User: The target is a DUF5615 domain-containing protein from bacteria.

Target sequence: MTETVHLLADMNISPLTVALMQQQGWDVIRVSDRLPANAPDWEVLRLAREENRVLITHDLDFSSLLAISGWSKPSLITLRLHNVDPDTVARYVDRVLRRFGQRLLEGCAVSVDEQSIRLRPLPIS

Starting nanobody, numbered sequentially: QVQLVETGGGLVQAGGSLRLSCVASGGISSSKLVGWFRQAPGKERDFVAGIHWKKGKAYYQDSVKGRFTISRDNAKNTVYLQMNSLKPEDTAVYYCKAAGNDGDDLDFDGNVWGRGTLVTVSS

A model of the two together, with the target as the first chain:
Amino acid sequence: MTETVHLLADMNISPLTVALMQQQGWDVIRVSDRLPANAPDWEVLRLAREENRVLITHDLDFSSLLAISGWSKPSLITLRLHNVDPDTVARYVDRVLRRFGQRLLEGCAVSVDEQSIRLRPLPIS
Amino acid sequence: QVQLVETGGGLVQAGGSLRLSCVASGGISSSKLVGWFRQAPGKERDFVAGIHWKKGKAYYQDSVKGRFTISRDNAKNTVYLQMNSLKPEDTAVYYCKAAGNDGDDLDFDGNVWGRGTLVTVSS
């Protein structure tokens, strides 16, 4: 049985992006499906860890939170895209999931921009 | 290059209070988080609290939320941990850590640990 990545979309990810990812077959939920939409970043990170979901966000602060936490999970996908159209974001995320799914199951931080996908294993020591 | 020195540890009775200080020499980048970890004997280091240096936004582990308060004084390059309602299970060596980097979300070359300060809470 092949393990698949399960995802949590931060509130700064467009609902249209989430819908497109779900249409592609990904298990994606939004923060607001579990927590108040204004939940603090730390609570969002804890939720992702508790439910074993990969967190997707445009917010650069989550990688620093993960580094200070010392945790090996959740895995994180930080999007540093200039073009944030929902189709474009969904395409980049799909590419990351298909290319790095196993690494995301093991625990890593991924940074994505239009030029590159960079990856670092967790925990950050 | 940042160097971190913790002070303020000591022996305190259960229910008491203690204030830890973490002084950073060499300055702290505005993009860094500074935090406290603790390590009880035979245990791994565990996150306690953190604060964003510039923004002042604070983060707490559930076990200390409501009892501990993290703060910073940018002018003194110092982060504080006010520990109230102390319990014997708070006994540990407390370490200060600076983490994060401006401009690159995966560059953690600036991760720095202090040498630690012992906190003992007697029953």

Every structure and outcome here is a computed prediction, not a laboratory measurement.

The starting nanobody has no reliable pose, so Asp105 in its CDR3 has no known contacts. Does D105E compromise predicted recognition?

Model: No, predicted recognition is unaffected, and the parent stays. The longer Glu105 forms salt bridges with target Arg80 and Arg118 and hydrogen bonds with Ser63 and Ser111. These contacts don't explain the tie.

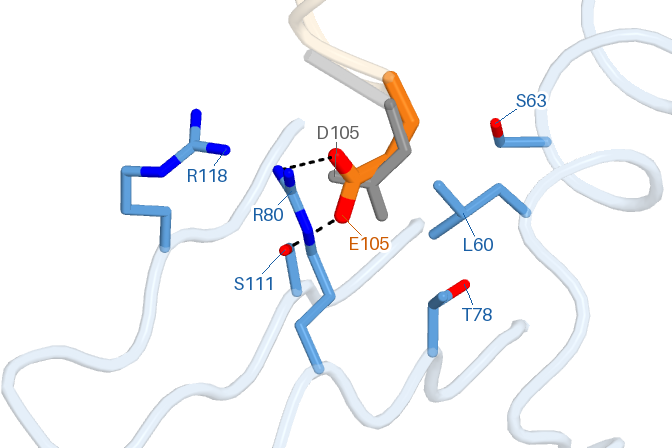
D105E near target Arg80, Ser111 and Arg118, with the old side chain gray, the new one orange and target residues blue. In every panel, a dashed line is a polar contact in that particular model; the text counts only contacts that most of the models share.

User: CDR3's Asp109 and Asn111 also lack known contacts. Is D109L+N111V a stronger or weaker binder in the model?

Model: Stronger, as modelled, so it becomes the parent. Leu109 packs against target Ser63 and Ile124, with a backbone hydrogen bond to Arg120, while Val111 meets Ile124 and Ser125. Nonpolar side chains probably suit the patch around Ile124, though neither substitution is tested alone.

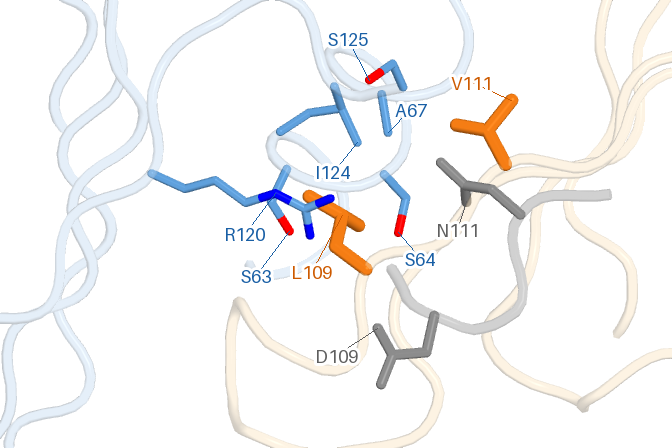
D109L+N111V near target Ser63, Arg120, Ile124 and Ser125.

User: In CDR3, Lys97 hydrogen-bonds to the backbone of target Ala67 and lies against Ile68, while Gly100 grazes Ser64. Would I regret ordering K97L+G100L?

Model: Probably; predicted binding gets worse, and no reliable pose remains. Leucine cannot supply lysine's hydrogen bond, and may also crowd position 100.

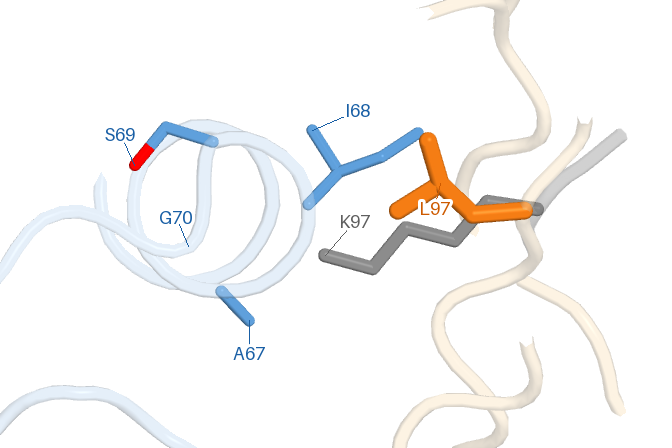
The K97L substitution near target Ala67 and Ile68.

User: Should I expect K97L alone, at that same Ala67 and Ile68 contact, to boost binding?

Model: No, expect a steep decline. The pose is again unresolved, so K97L is enough to do the damage. Lysine's amine probably anchors the binder to backbone carbonyls at the end of the target helix.

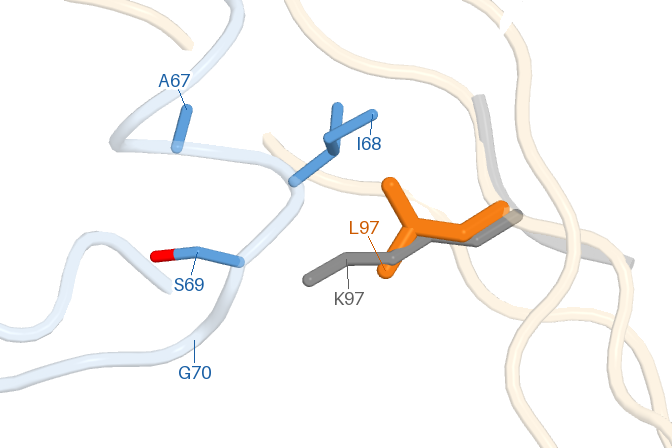
K97L beside target residues Ala67 to Gly70.

User: Lys57 in CDR2 brushes target Asp41, and Gly110 in CDR3 makes no lasting contact. If built, would K57I+G110T beat the parent?

Model: Most likely, yes, and it becomes the parent. Neither new residue touches the target consistently, so contacts don't explain the predicted gain.

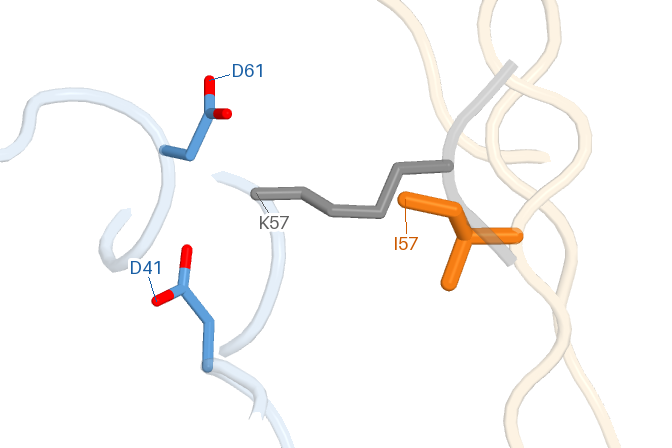
The K57I substitution with target Asp41 and Asp61.

User: In CDR3, Ala99 rests on target Ala67 and Ile68. Leu106 packs against target Ala109, Val110, Ser111 and Arg120, with a backbone hydrogen bond to the last. Does A99V+L106P compromise predicted recognition?

Model: No, it holds level in the model, and the parent stays. Val99 additionally reaches target Ser64, while Pro106 trades leucine's contacts for Arg80. Binder Asp107 gains packing on target Arg118, but Asp104 loses its bond to Arg80. Gains and losses may cancel.

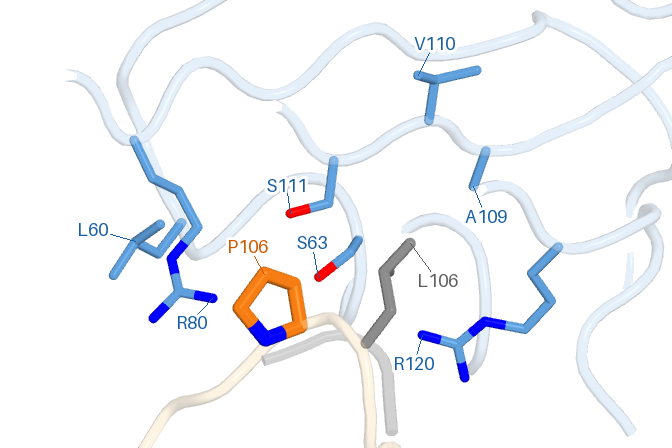
The L106P substitution near target Arg80, Ser111 and Arg120.

User: Gly35 in CDR1 just skims target Ile68. Is G35K predicted to bind more strongly or weakly?

Model: Far more weakly, with no dependable pose predicted. A long, charged side chain probably cannot fit where the target's Ile68 approaches the nanobody.

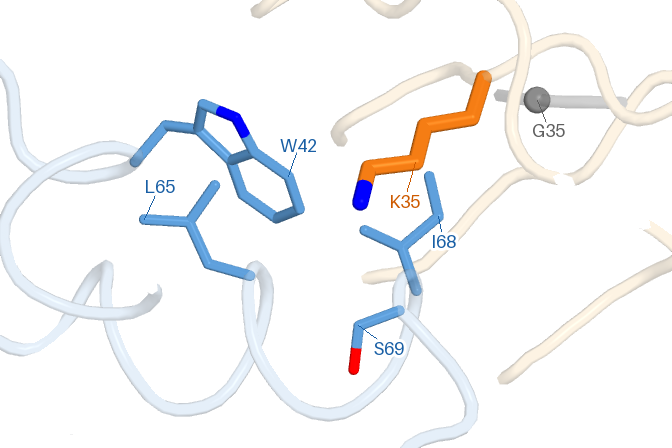
G35K near target Trp42, Leu65 and Ile68.

User: Would I regret ordering L106P alone, given leucine's contacts with target Ala109 to Ser111 and Arg120?

Model: Not really; predicted binding is unchanged, and the parent stays. Pro106 hardly reaches target Arg80, and binder Asp104 loses Leu60 and Arg80. However, binder Ser31 and Asp107 gain hydrogen bonds to target Ser64 and Ser111, respectively, which may compensate.

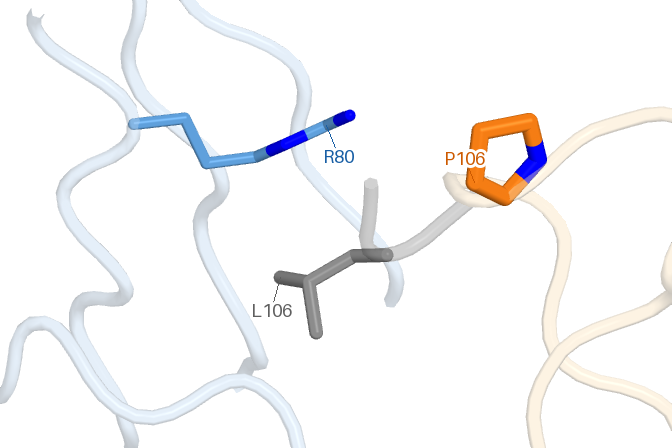
L106P near target Arg80, with the old binder laid onto the new pose.

User: Leu33 in CDR1 packs against target Ser64, Leu65 and Ile68. Should I expect L33V to boost binding?

Model: Yes, a boost is predicted, and this is the new parent. Val33 keeps Ser64 and Ile68 but gives up Leu65. The shorter side chain may let the helix sit more comfortably despite the lost contact.

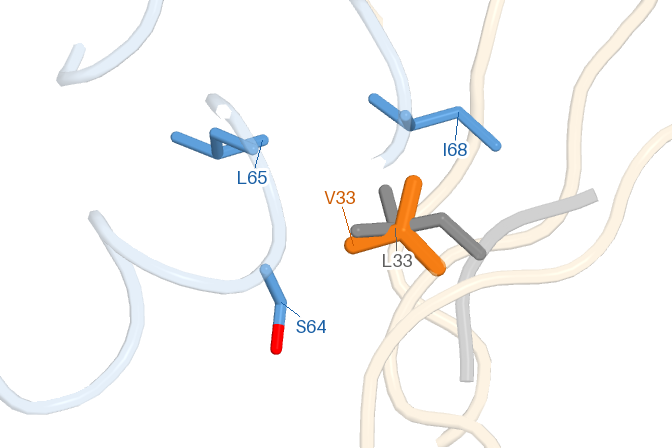
L33V against target Ser64, Leu65 and Ile68.

User: Asn101 in CDR3 only grazes target Ser64. Would N101G beat the parent if built?

Model: Probably not; they're predicted to be even, so the parent stays. Gly101 grazes Ser64 too, and although some contacts shift elsewhere, the asparagine side chain seems to contribute little.

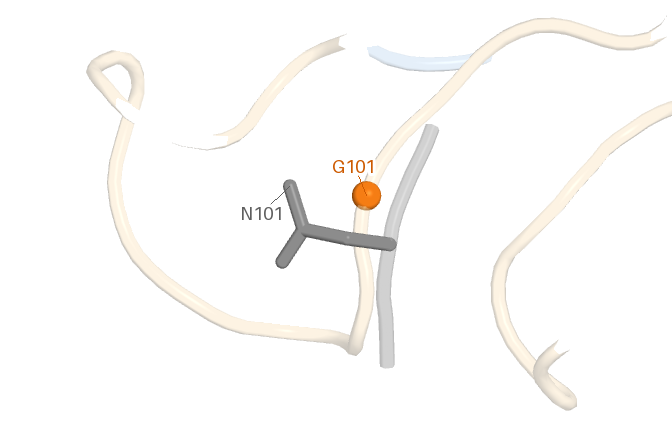
N101G, with no target residue close enough to be drawn.

User: Tyr59 in CDR2 lies against target Trp42 and Leu65. Does Y59M compromise predicted recognition?

Model: No, predicted recognition improves, and Y59M is carried forward. Met59 touches the same two residues, and its flexible, nonpolar chain may fit them better than a rigid ring.

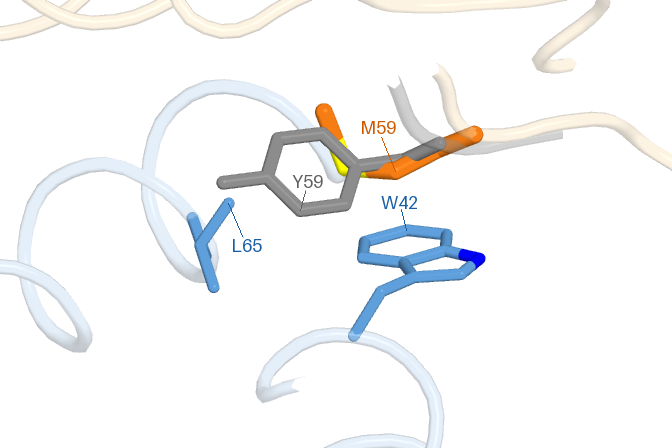
Y59M against target Trp42 and Leu65.

User: Back at Asn101, with its glancing contact on target Ser64, is N101R stronger or weaker in the model?

Model: Stronger by prediction, making it the parent. Arg101 packs on target Leu60, hydrogen-bonds to its backbone and forms a salt bridge with Asp61, replacing one from binder Lys32. The backbones of Arg101 and binder Ser31 both bond to target Ser64. Arginine's reach probably supplies what asparagine and glycine cannot.

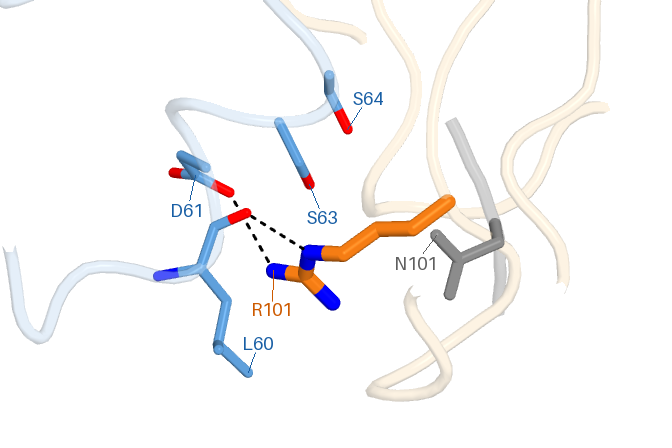
N101R near target Leu60, Asp61 and Ser64.

User: Met59 sits on target Trp42 and Leu65, and Ala99 on Ala67 and Ile68. Would I regret ordering M59Y+A99V?

Model: Probably; predicted binding gets much worse. Tyr59 keeps the same partners and Val99 adds target Ser64, but binder Ser31 and Lys97 each lose a hydrogen bond, and Arg101 loses its packing on target Leu60. Undoing Y59M probably costs something. Valine may also crowd the helix, though it seemed tolerated alongside L106P.

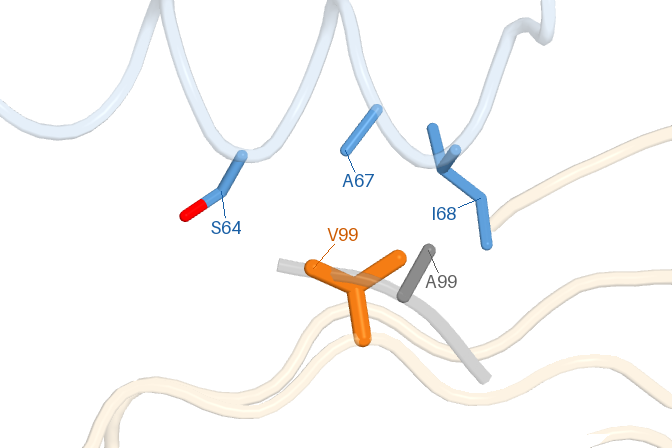
The A99V substitution near target Ser64, Ala67 and Ile68.

User: His52 in CDR2 hydrogen-bonds to target Asp61. Leu109 packs on target Ser63 and Ile124, its backbone bonding to Arg120. Should I expect H52F+L109F to boost binding?

Model: Yes, a boost is likely, and both substitutions are kept. Phe52 packs against target Asp61 and Leu65, and Phe109 against Ser63, Arg120 and Ile124. Binder Asp107 takes over the backbone bond to Arg120, and Leu106 gains target Leu60 and Arg80. Broader nonpolar packing may be the reason, but the credit can't be divided.

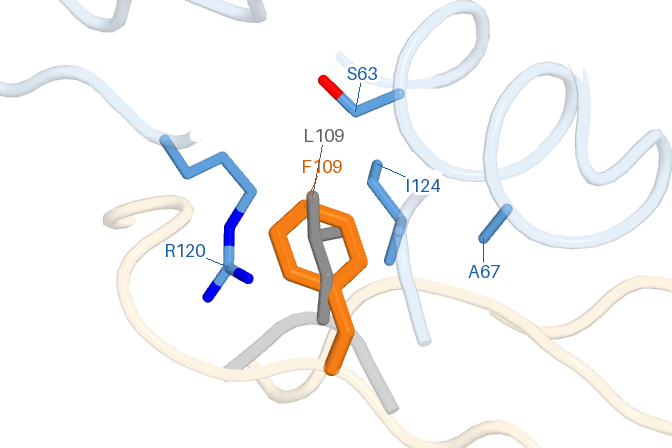
The L109F substitution near target Ser63, Arg120 and Ile124.

User: Asp107 in CDR3 packs and forms a salt bridge with target Arg118, besides its backbone bond to Arg120. Would D107S beat the parent if built?

Model: Probably not; they'd be even in the model, so the parent stays. Ser107 hydrogen-bonds to Arg118 and keeps the backbone bond, suggesting that the charge is dispensable.

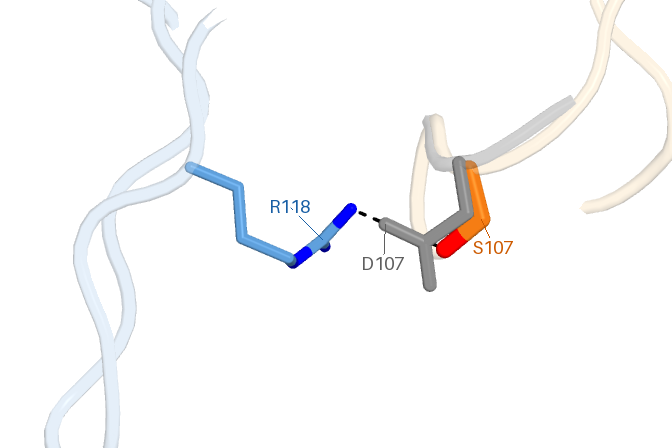
D107S beside target Arg118.

User: In CDR3, Arg101 and Asp104 both pack on target Leu60, and their backbones bond to Ser64 and Arg80, respectively. Does R101K+D104Y compromise predicted recognition?

Model: Yes, predicted recognition is severely compromised. Lys101 makes no lasting contact, and Tyr104 only brushes target Arg80. Binder Leu106 loses target Leu60 and Thr78, and Ser31 loses its bond to Ser64. The loop probably loses its seating, though either substitution could be responsible.

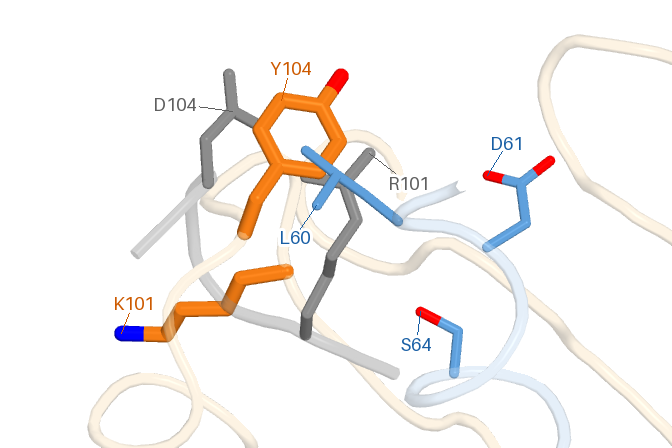
R101K+D104Y with target Leu60, Asp61 and Ser64.

User: Which design comes out best overall?

Model: The one carrying L33V+H52F+K57I+Y59M+N101R+D109F+G110T+N111V. It is predicted to bind far better than the start, with a confidently modelled interface.

Its sequence: QVQLVETGGGLVQAGGSLRLSCVASGGISSSKVVGWFRQAPGKERDFVAGIFWKKGIAMYQDSVKGRFTISRDNAKNTVYLQMNSLKPEDTAVYYCKAAGRDGDDLDFFTVVWGRGTLVTVSS

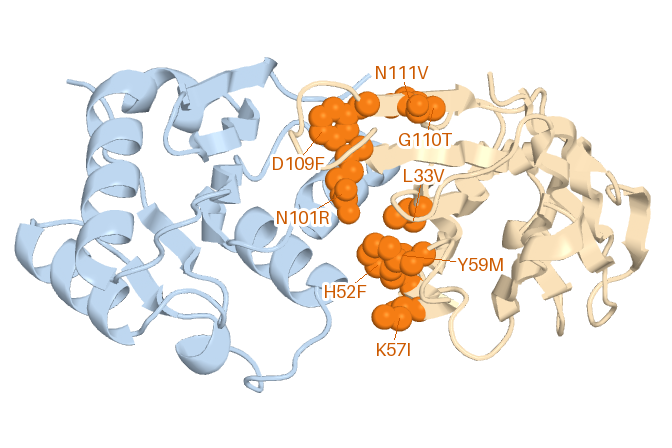
The final complex, with the target pale blue, the binder pale orange and side chains that differ from the start as orange spheres.

User: What does this target want from a binder?

Model: The predictions favor nonpolar cover over target Trp42, Leu65 and Ile68. That comes from a compact Val33, flexible Met59, small Ala99 and the rings of Phe37, Phe47 and Phe52. Binder Lys97 bonds to the target backbone at Ala67 and Ile68, while Lys55 and Asp62 pair with target Asp61 and Arg46.

In CDR3, they favor a long arginine at 101 against target Leu60, and nonpolar residues at 109 and 111 around target Ile124. Binder residues 104, 105 and 107 make backbone bonds to target Arg80, Arg118 and Arg120. Position 107 tolerates serine, and 106 tolerated proline in an earlier parent.

They argue against leucine at 97, lysine in place of Gly35, and the combinations M59Y+A99V and R101K+D104Y.